Side-chain edits in a minibinder against a HIT domain-containing protein

The target was a HIT domain-containing protein from Cardiobacteriaceae.

Target sequence: MSDTIFHKILAGEIPCAKIYEDDNLFSFMDAFPQSKGHSLIIPKRFATDLLDVDPASLQHIITFSQKLARAQKQALQADGIRVVQYNGEAAGQSVFYYHMHLIPMWAGKTLGSHGKGAADLAELRDTADAIRAALTN

Starting binder sequence: SLERMLKKLDLKFLGEEPMTPKIFAIKVRTEKGRILYFLFNKEAEPTDEDIYEYIKRNYKEYAKYDR

Predicted structure:
């Protein structure tokens, strides 16, 4: 696949709720969140999955994931952050652009299932704003 | 039809596009010529009415970057 949903997001063809961007990575809200604040990190340099991504991009992503997880906990009062990635269709990958999921969790809450369409963009942007504000602390 | 429903919002229906095995997009064109993609969960089997109601609720936020 050479033109995934994430390629379209990076190109500005599909709007998103952006959290952070630099020369190496882009972070934004998952459009089909499993919990409030469910966020993604992708490398700017395309790779299909963990096996294809360059080491420098991996280092940027794992380093930023710590900052993002801390911001999620602060902004959302989450009790924990589940970090997941799926590499290959057999492992559950459905967008073939390497991405890391950060899913906020609260004690006693189960992950939600979402309805027929993506989450409302305005709501995603409000949450992204809160997380972004916490990144600068 | 979905085309007729979307016309009520001044949106031109451009078609449905598969994005992943689980997600498809409904493409529309705004009056200003911008193409918007709205994503839906295939397994939830959204009806034309479900799609219309999502787009009606969200298209103005999507179009904020239409310039």
């Amino acid at each position: 696949m050479s033109d995934t949903i994430f390629h379209k997001i990076l190109a500005g063809e599909i709007p998103c709720a952006k959290i952070y961007e630099d020369d190496n990575l882009f972070s934004f809200m998952d459009a089909f969140p499993q919990s409030k604040g469910h966020s993604l990190i992708i490398p700017k340099r395309f790779a299909t999955d963990l096996l294809d991504v360059d080491p420098a991009s991996l280092q940027h992503i794992i380093t930023f994931s710590q900052k993002l997880a801390r911001a999620q906990k602060q902004a959302l009062q989450a009790d924990g952050i589940r970090v997941v990635q799926y590499n290959g269709e057999a492992a559950g990958q459905s967008v073939f652009y390497y991405h890391m999921h950060l899913i906020p969790m609260w004690a006693g809450k189960t992950l939600g299932s979402h309805g027929k369409g993506a989450a409302d963009l305005a709501e995603l942007r409000d949450t992204a704003d809160a997380i972004r504000a916490a990144l600068t602390n | 039809s979905l085309e007729r429903m979307l016309k009520k919002l001044d949106l031109k229906f451009l078609g449905e596009e598969p994005m992943t095995p689980k997600i498809f997009a409904i493409k529309v064109r705004t009056e200003k010529g911008r193409i918007l993609y709205f994503l839906f969960n295939k397994e939830a089997e959204p009806t034309d009415e479900d799609i219309y109601e999502y787009i009606k609720r969200n298209y103005k936020e999507y179009a904020k970057y239409d310039r």

All structures and outcomes described here were predicted by computation, and none was measured in the laboratory.

1. Phe40Trp, made in the starting binder as the first parent, gave a large predicted loss of binding. On the binder's third strand, Phe40 had rested against target Gly117. Tryptophan kept that contact and also reached target Lys116, but binder Pro46 parted from the same lysine. The larger ring may have disturbed the fit around this target loop.

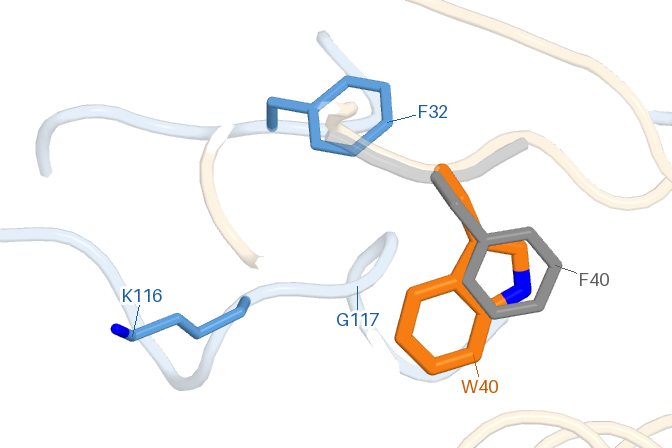
Phe40Trp, with the old side chain in gray, the new one in orange and target Phe32, Lys116 and Gly117 in blue. Throughout, dashed lines are the polar contacts of just the one model drawn; the text counts only contacts that most of the models share.

2. Glu17Trp left predicted binding essentially unchanged. The glutamate, on the first strand, had only grazed target Lys8, and tryptophan found no lasting partner, so its broad hydrophobic face added nothing to the interface.

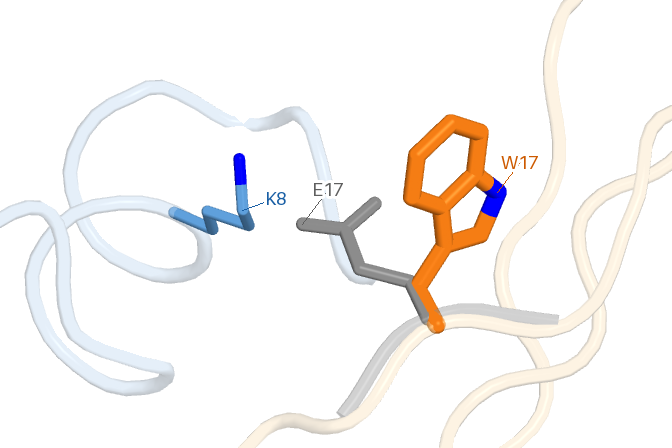
The Glu17Trp edit, shown with target Lys8.

3. With Leu39Phe, Ala44Arg and Glu61Phe together, the modelled interaction became much weaker. Phe39 kept leucine's contacts and added target Ile14, while Arg44 reached from a loop to hydrogen-bond with the backbone of target Ser113 and His114. On the second helix, however, Phe61 gave up glutamate's salt bridge to target Arg125 and its contact with target Leu121. Binder Tyr37 also left target Lys8 and Glu13. No single edit could be blamed.

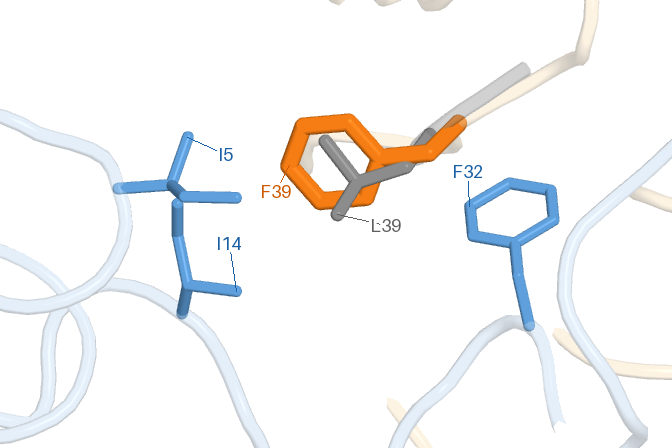
The Leu39Phe edit among target Ile5, Ile14 and Phe32.

4. Phe40Val was predicted to diminish binding. The short, branched valine no longer reached target Gly117 and only brushed target Phe32, which binder Asn41 now touched. Taken with the tryptophan mutant, this suggested that phenylalanine was close to the preferred size in this parent.

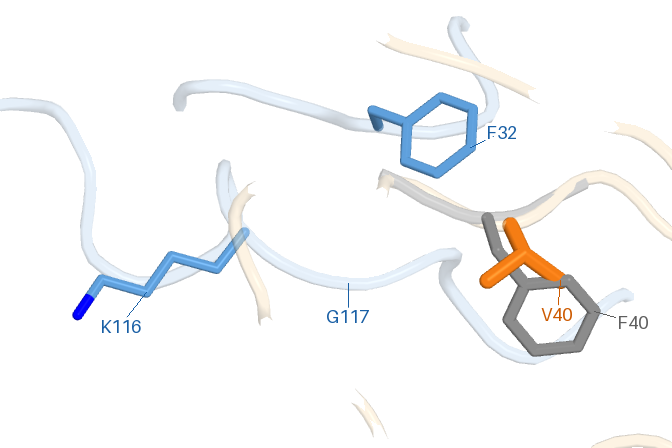
The Phe40Val edit with target Phe32, Lys116 and Gly117.

5. Tyr62Gln made little difference to the modelled interaction. From the second helix, tyrosine had touched target Pro15 and Leu121, whereas glutamine kept only the proline. Binder Tyr54 moved its hydrogen bond from the backbone of target Ala119 to that of Ala118. The aromatic ring at position 62 appeared dispensable here.

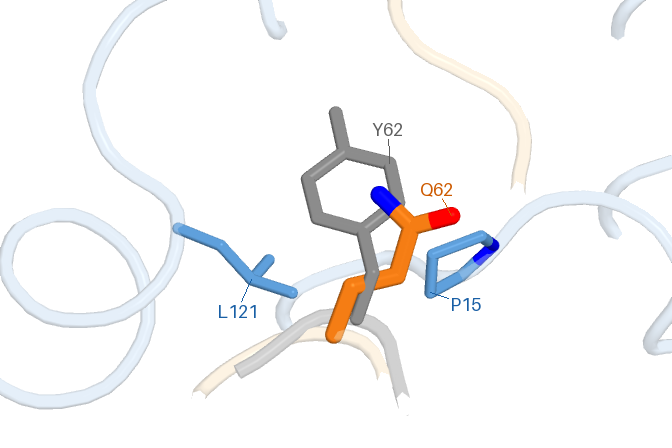
The Tyr62Gln edit beside target Pro15 and Leu121.

6. Arg34Lys brought a predicted gain in binding, and this mutant became the parent. Neither positively charged side chain engaged the target consistently from this third-strand position, so direct contacts did not explain the gain. The effect may have been indirect: binder Leu39 now reached target Ile14 and binder Tyr54 added a hydrogen bond to the backbone of target Ala118, although binder Glu61 left target Ala122.

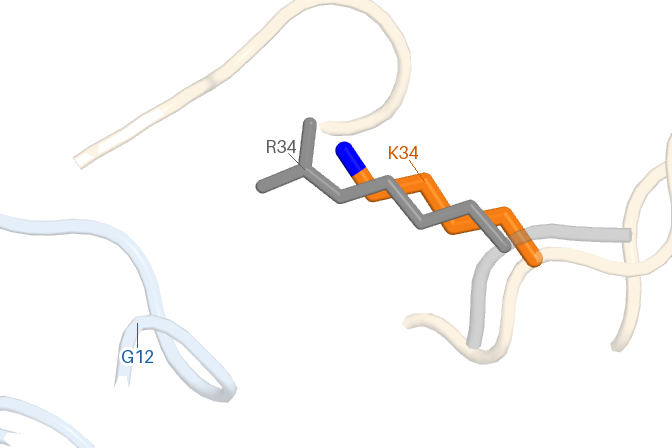
The Arg34Lys edit, shown with target Gly12.

7. Combining Tyr37His, Tyr54Val and Arg67Ile was predicted to diminish binding sharply. Tyr37 had spanned target Lys8, Glu13 and Ile14, but the smaller histidine held only Ile14. Valine, lacking a hydroxyl, could not replace the hydrogen bonds from Tyr54 to the backbone of target Ala118 and Ala119. At the binder's C-terminus, isoleucine lay against target Gly12 and Glu13 but lost arginine's salt bridge to target Glu21 and hydrogen bond to the Leu10 backbone. Any of these losses could have contributed.

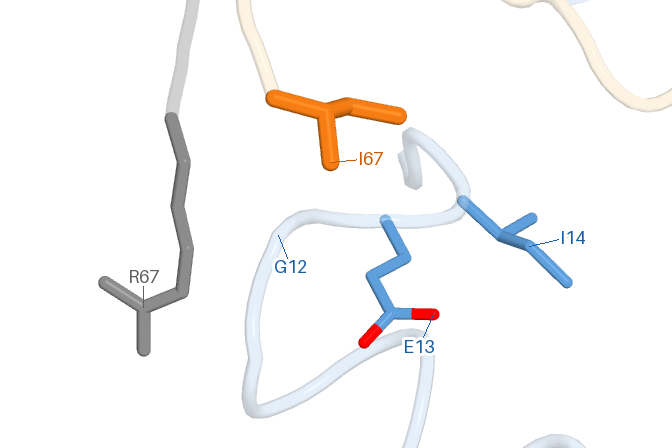
The Arg67Ile edit with target Gly12, Glu13 and Ile14, the old binder superimposed on the new pose.

8. Glu17Tyr, Phe40Met and Asn58His jointly produced a large predicted loss. Tyr17 found no stable partner, and Met40 stayed against target Gly117. On the second helix, His58 still touched target Asp120 but lacked asparagine's hydrogen bond to it, and binder Arg57 no longer lay against that aspartate. A looser hold on Asp120 was a plausible cause, though the edits were not separated.

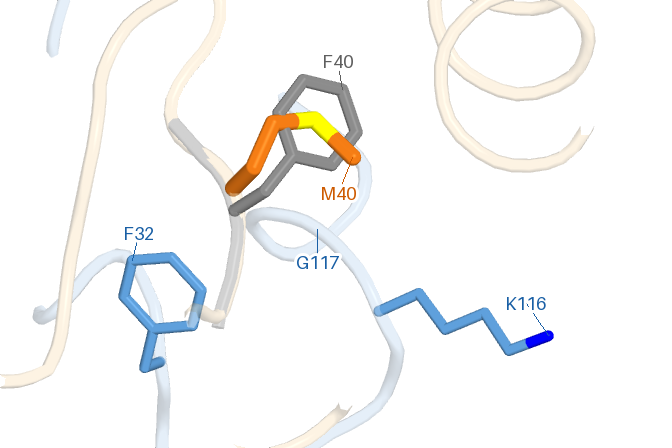
The Phe40Met edit with target Phe32, Lys116 and Gly117.

9. Tyr62Trp made the modelled interaction far weaker. Tryptophan retained target Pro15 but lost Leu121, and binder Leu39 drew away from target Ile5. Glutamine had shed the Leu121 contact without penalty, so difficulty in accommodating the bulky indole in this pose seemed the likelier explanation.

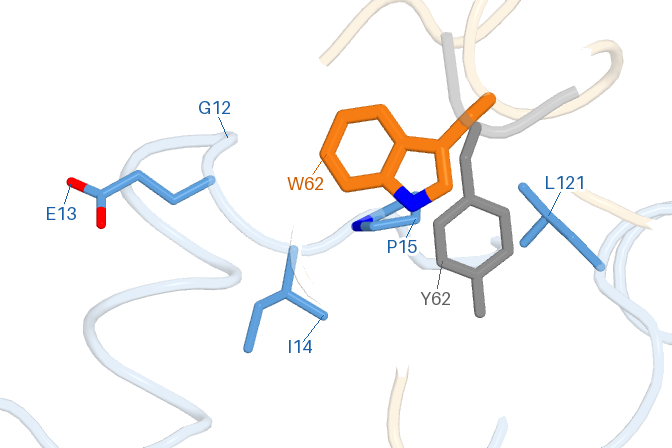
The Tyr62Trp edit with target Gly12, Glu13, Ile14, Pro15 and Leu121.

10. Asp66Asn was neutral for predicted binding. Neither residue made a persistent contact from the binder's terminal loop, so removing the negative charge took nothing evident from the interface.

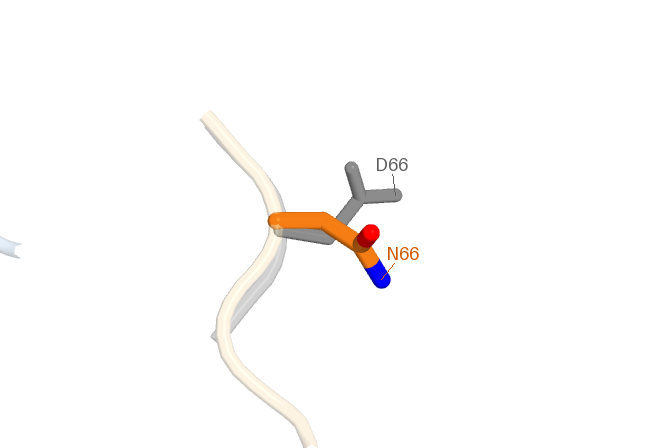
The Asp66Asn edit, with no target residue near enough to draw.

11. Leu39His caused a steep predicted loss of binding. Leucine had nestled among target Ile5, Ile14 and Phe32 while its backbone hydrogen-bonded to that of target Ala118. The mutant could not be placed reliably on the target, leaving its contacts unknown. A polar imidazole was probably a poor match for this hydrophobic patch.

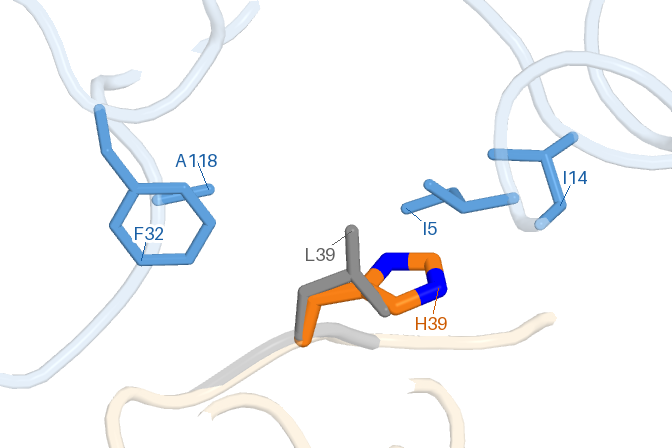
The Leu39His edit with target Ile5, Ile14, Phe32 and Ala118.

12. Asp50Ala was predicted to boost binding and was carried forward alongside Lys34. The edit removed a salt bridge between the second helix and target Lys116, and alanine made no lasting contact of its own. Binder Leu39 and Asn41 lost their backbone hydrogen bonds to the target, and binder Phe40 left target Gly117. In return, binder Asn41 met target Phe32 and binder Tyr54 settled against target Ala119. This exchange did not readily account for the gain.

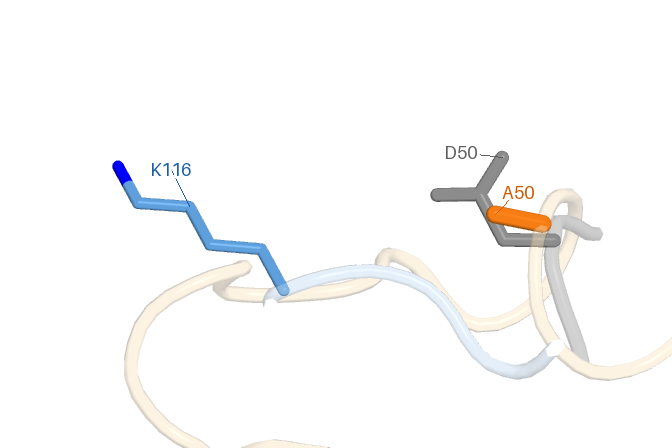
The Asp50Ala edit, shown with target Lys116.

13. Tyr62Trp, repeated in the Ala50 parent, again gave a large predicted loss. This time tryptophan kept both target Pro15 and Leu121, while binder Thr20 left target Ser94 and binder Tyr37 gained target Glu13. These changes elsewhere suggested that the larger ring altered how the binder sat.

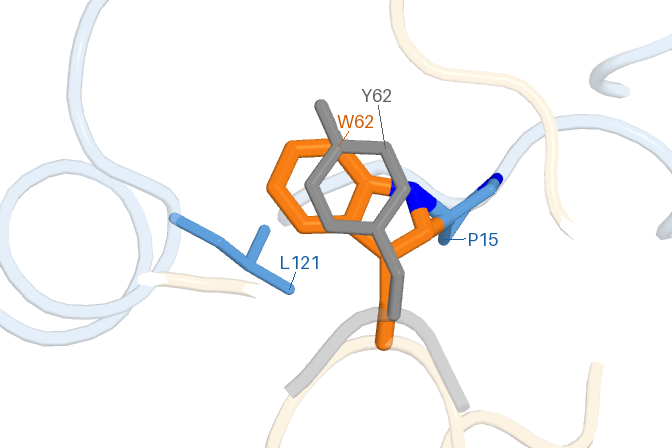
The Tyr62Trp edit beside target Pro15 and Leu121.

14. The mutant carrying Ile23Phe, Glu61Val and Arg67Met had a much weaker modelled interaction. On the second strand, Phe23 kept target Phe32 but lost Ile5. Val61 touched target Leu121, Ala122 and Arg125 but had no charge to pair with that arginine. Met67 kept none of the terminal arginine's contacts, including the salt bridge to target Glu21. New contacts along the binder's third strand evidently did not compensate, and each edit's share remained unresolved.

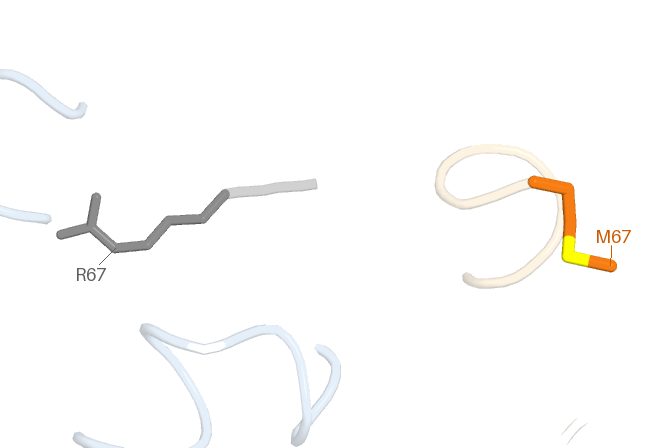
The Arg67Met edit, with the old binder superimposed on the new pose and no target residue near enough to draw.

15. Asp66Asn, now made in the Ala50 parent, left predicted binding about where it had been. As before, neither the acid nor the amide engaged the target steadily.

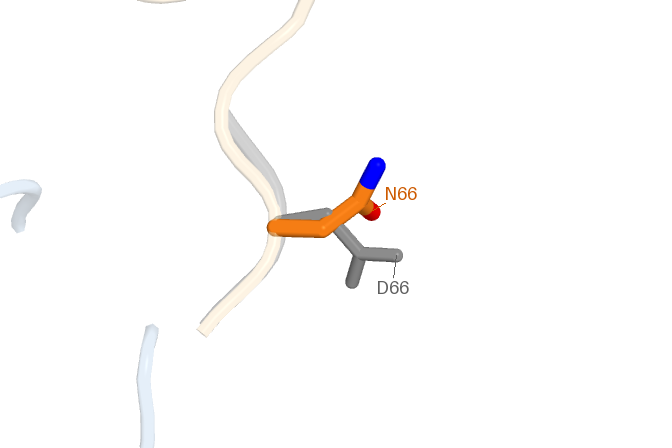
The Asp66Asn edit, with no target residue within drawing range.

16. Ile23Val, Phe40Leu and Tyr65Gly together had no appreciable effect on predicted binding. The shorter Val23 kept target Phe32 and lost Ile5. Leu40 only skimmed the target, as Phe40 had in this parent. Gly65 gave up tyrosine's contact with target Pro15 but hydrogen-bonded through its backbone to target Arg125. The smaller side chains were tolerated as a set, possibly through offsetting effects, and were not retained.

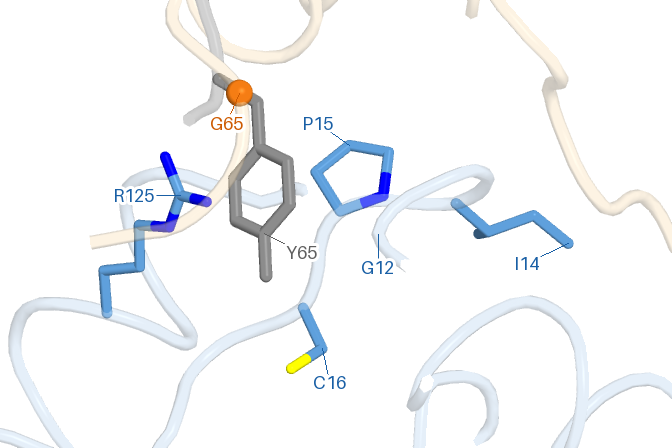
The Tyr65Gly edit with target Gly12, Ile14, Pro15, Cys16 and Arg125.

17. With Ala50Asp, Tyr54Asn and Tyr62Trp, the modelled interaction grew stronger, and all three edits passed into the parent. Asp50 restored the salt bridge to target Lys116. The compact Asn54 hydrogen-bonded to the backbone of target Ala118, replacing tyrosine's broader contact with Ala118 and Ala119, and Trp62 touched only target Pro15. The binder also shifted: its Lys34 bonded to the backbone of target Gly12, its Leu36 met target Glu13, and its Tyr37 paired backbone to backbone with that glutamate. Binder Arg57 and Asn58 lost their polar links to target Asp120. The new pose may have made room for tryptophan, but no edit could be credited alone.

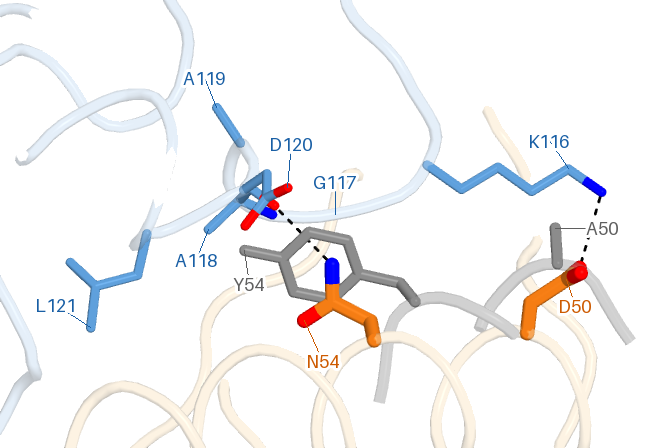
The Tyr54Asn and Ala50Asp edits with target Lys116, Gly117, Ala118, Ala119, Asp120 and Leu121.

18. Trp62Arg was predicted to diminish binding greatly. Arginine still touched target Pro15, but binder Lys34 and Asn58 lost their hydrogen bonds to the backbone of target Gly12 and Ala119, respectively. Since neutral glutamine had been tolerated in an earlier parent, a positive charge beside the nonpolar proline may have been the difficulty.

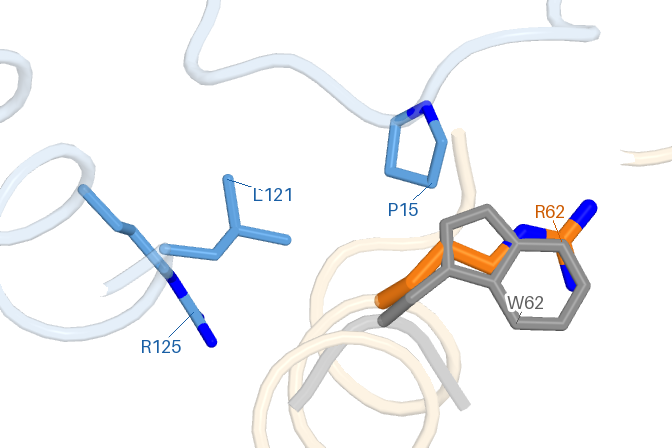
The Trp62Arg edit with target Pro15, Leu121 and Arg125.

19. Asp50Glu yielded neither a clear predicted gain nor a loss, and the parent was kept. Despite its extra methylene group, glutamate lay against target Lys116 and formed the same salt bridge as aspartate.

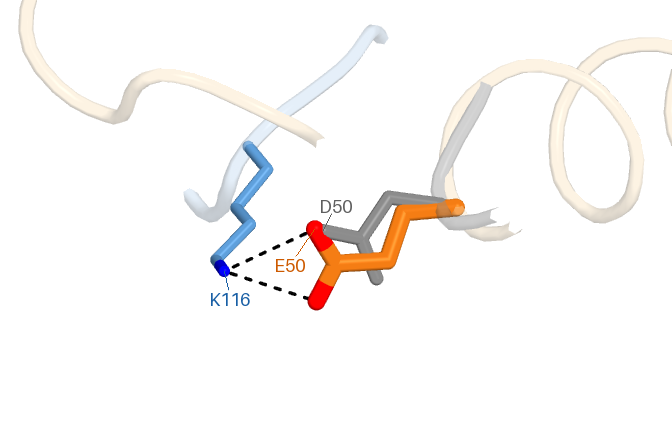
The Asp50Glu edit beside target Lys116.

The best design overall was mutant 17, whose predicted binding was far stronger than that of the starting binder. It differed from the start by Arg34Lys, Tyr54Asn and Tyr62Trp, position 50 having returned to aspartate, and its interface was modelled with confidence.

Final binder sequence: SLERMLKKLDLKFLGEEPMTPKIFAIKVRTEKGKILYFLFNKEAEPTDEDIYENIKRNYKEWAKYDR

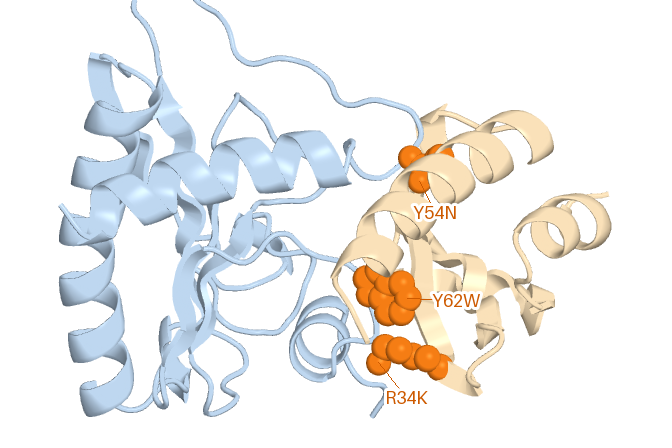
The final complex, with the target in pale blue, the binder in pale orange and the side chains that differ from the start as orange spheres.

The predictions favored a binder that covered target Ile5, Ile14 and Phe32 with nonpolar side chains. Binder Leu39 was central, supported by Met19, Ile23 and the ring of Tyr37. Backbone hydrogen bonds from binder residues 37, 39 and 41 tied the third strand to target Glu13, Ala118 and Lys116, while binder Phe40 rested on target Gly117. Lysine was preferred to arginine at binder position 34.

Along the second helix, the favored design paired Glu61 with target Arg125 and used Asn54 and Asn58 to hydrogen-bond to the target backbone, although these positions were never edited alone. Either acid served at binder position 50, opposite target Lys116, but that salt bridge was dispensable in an earlier pose. Binder position 62 suited an uncharged side chain against target Pro15, with tryptophan favored only when it arrived with Asn54 and the restored Asp50.

The predictions argued against histidine at binder position 39, tryptophan or valine at 40, and arginine at 62. Less specifically, they disfavored combinations that stripped away polar contacts, such as those removing the charge of Glu61. Single edits at binder positions 17 and 66 offered no predicted benefit.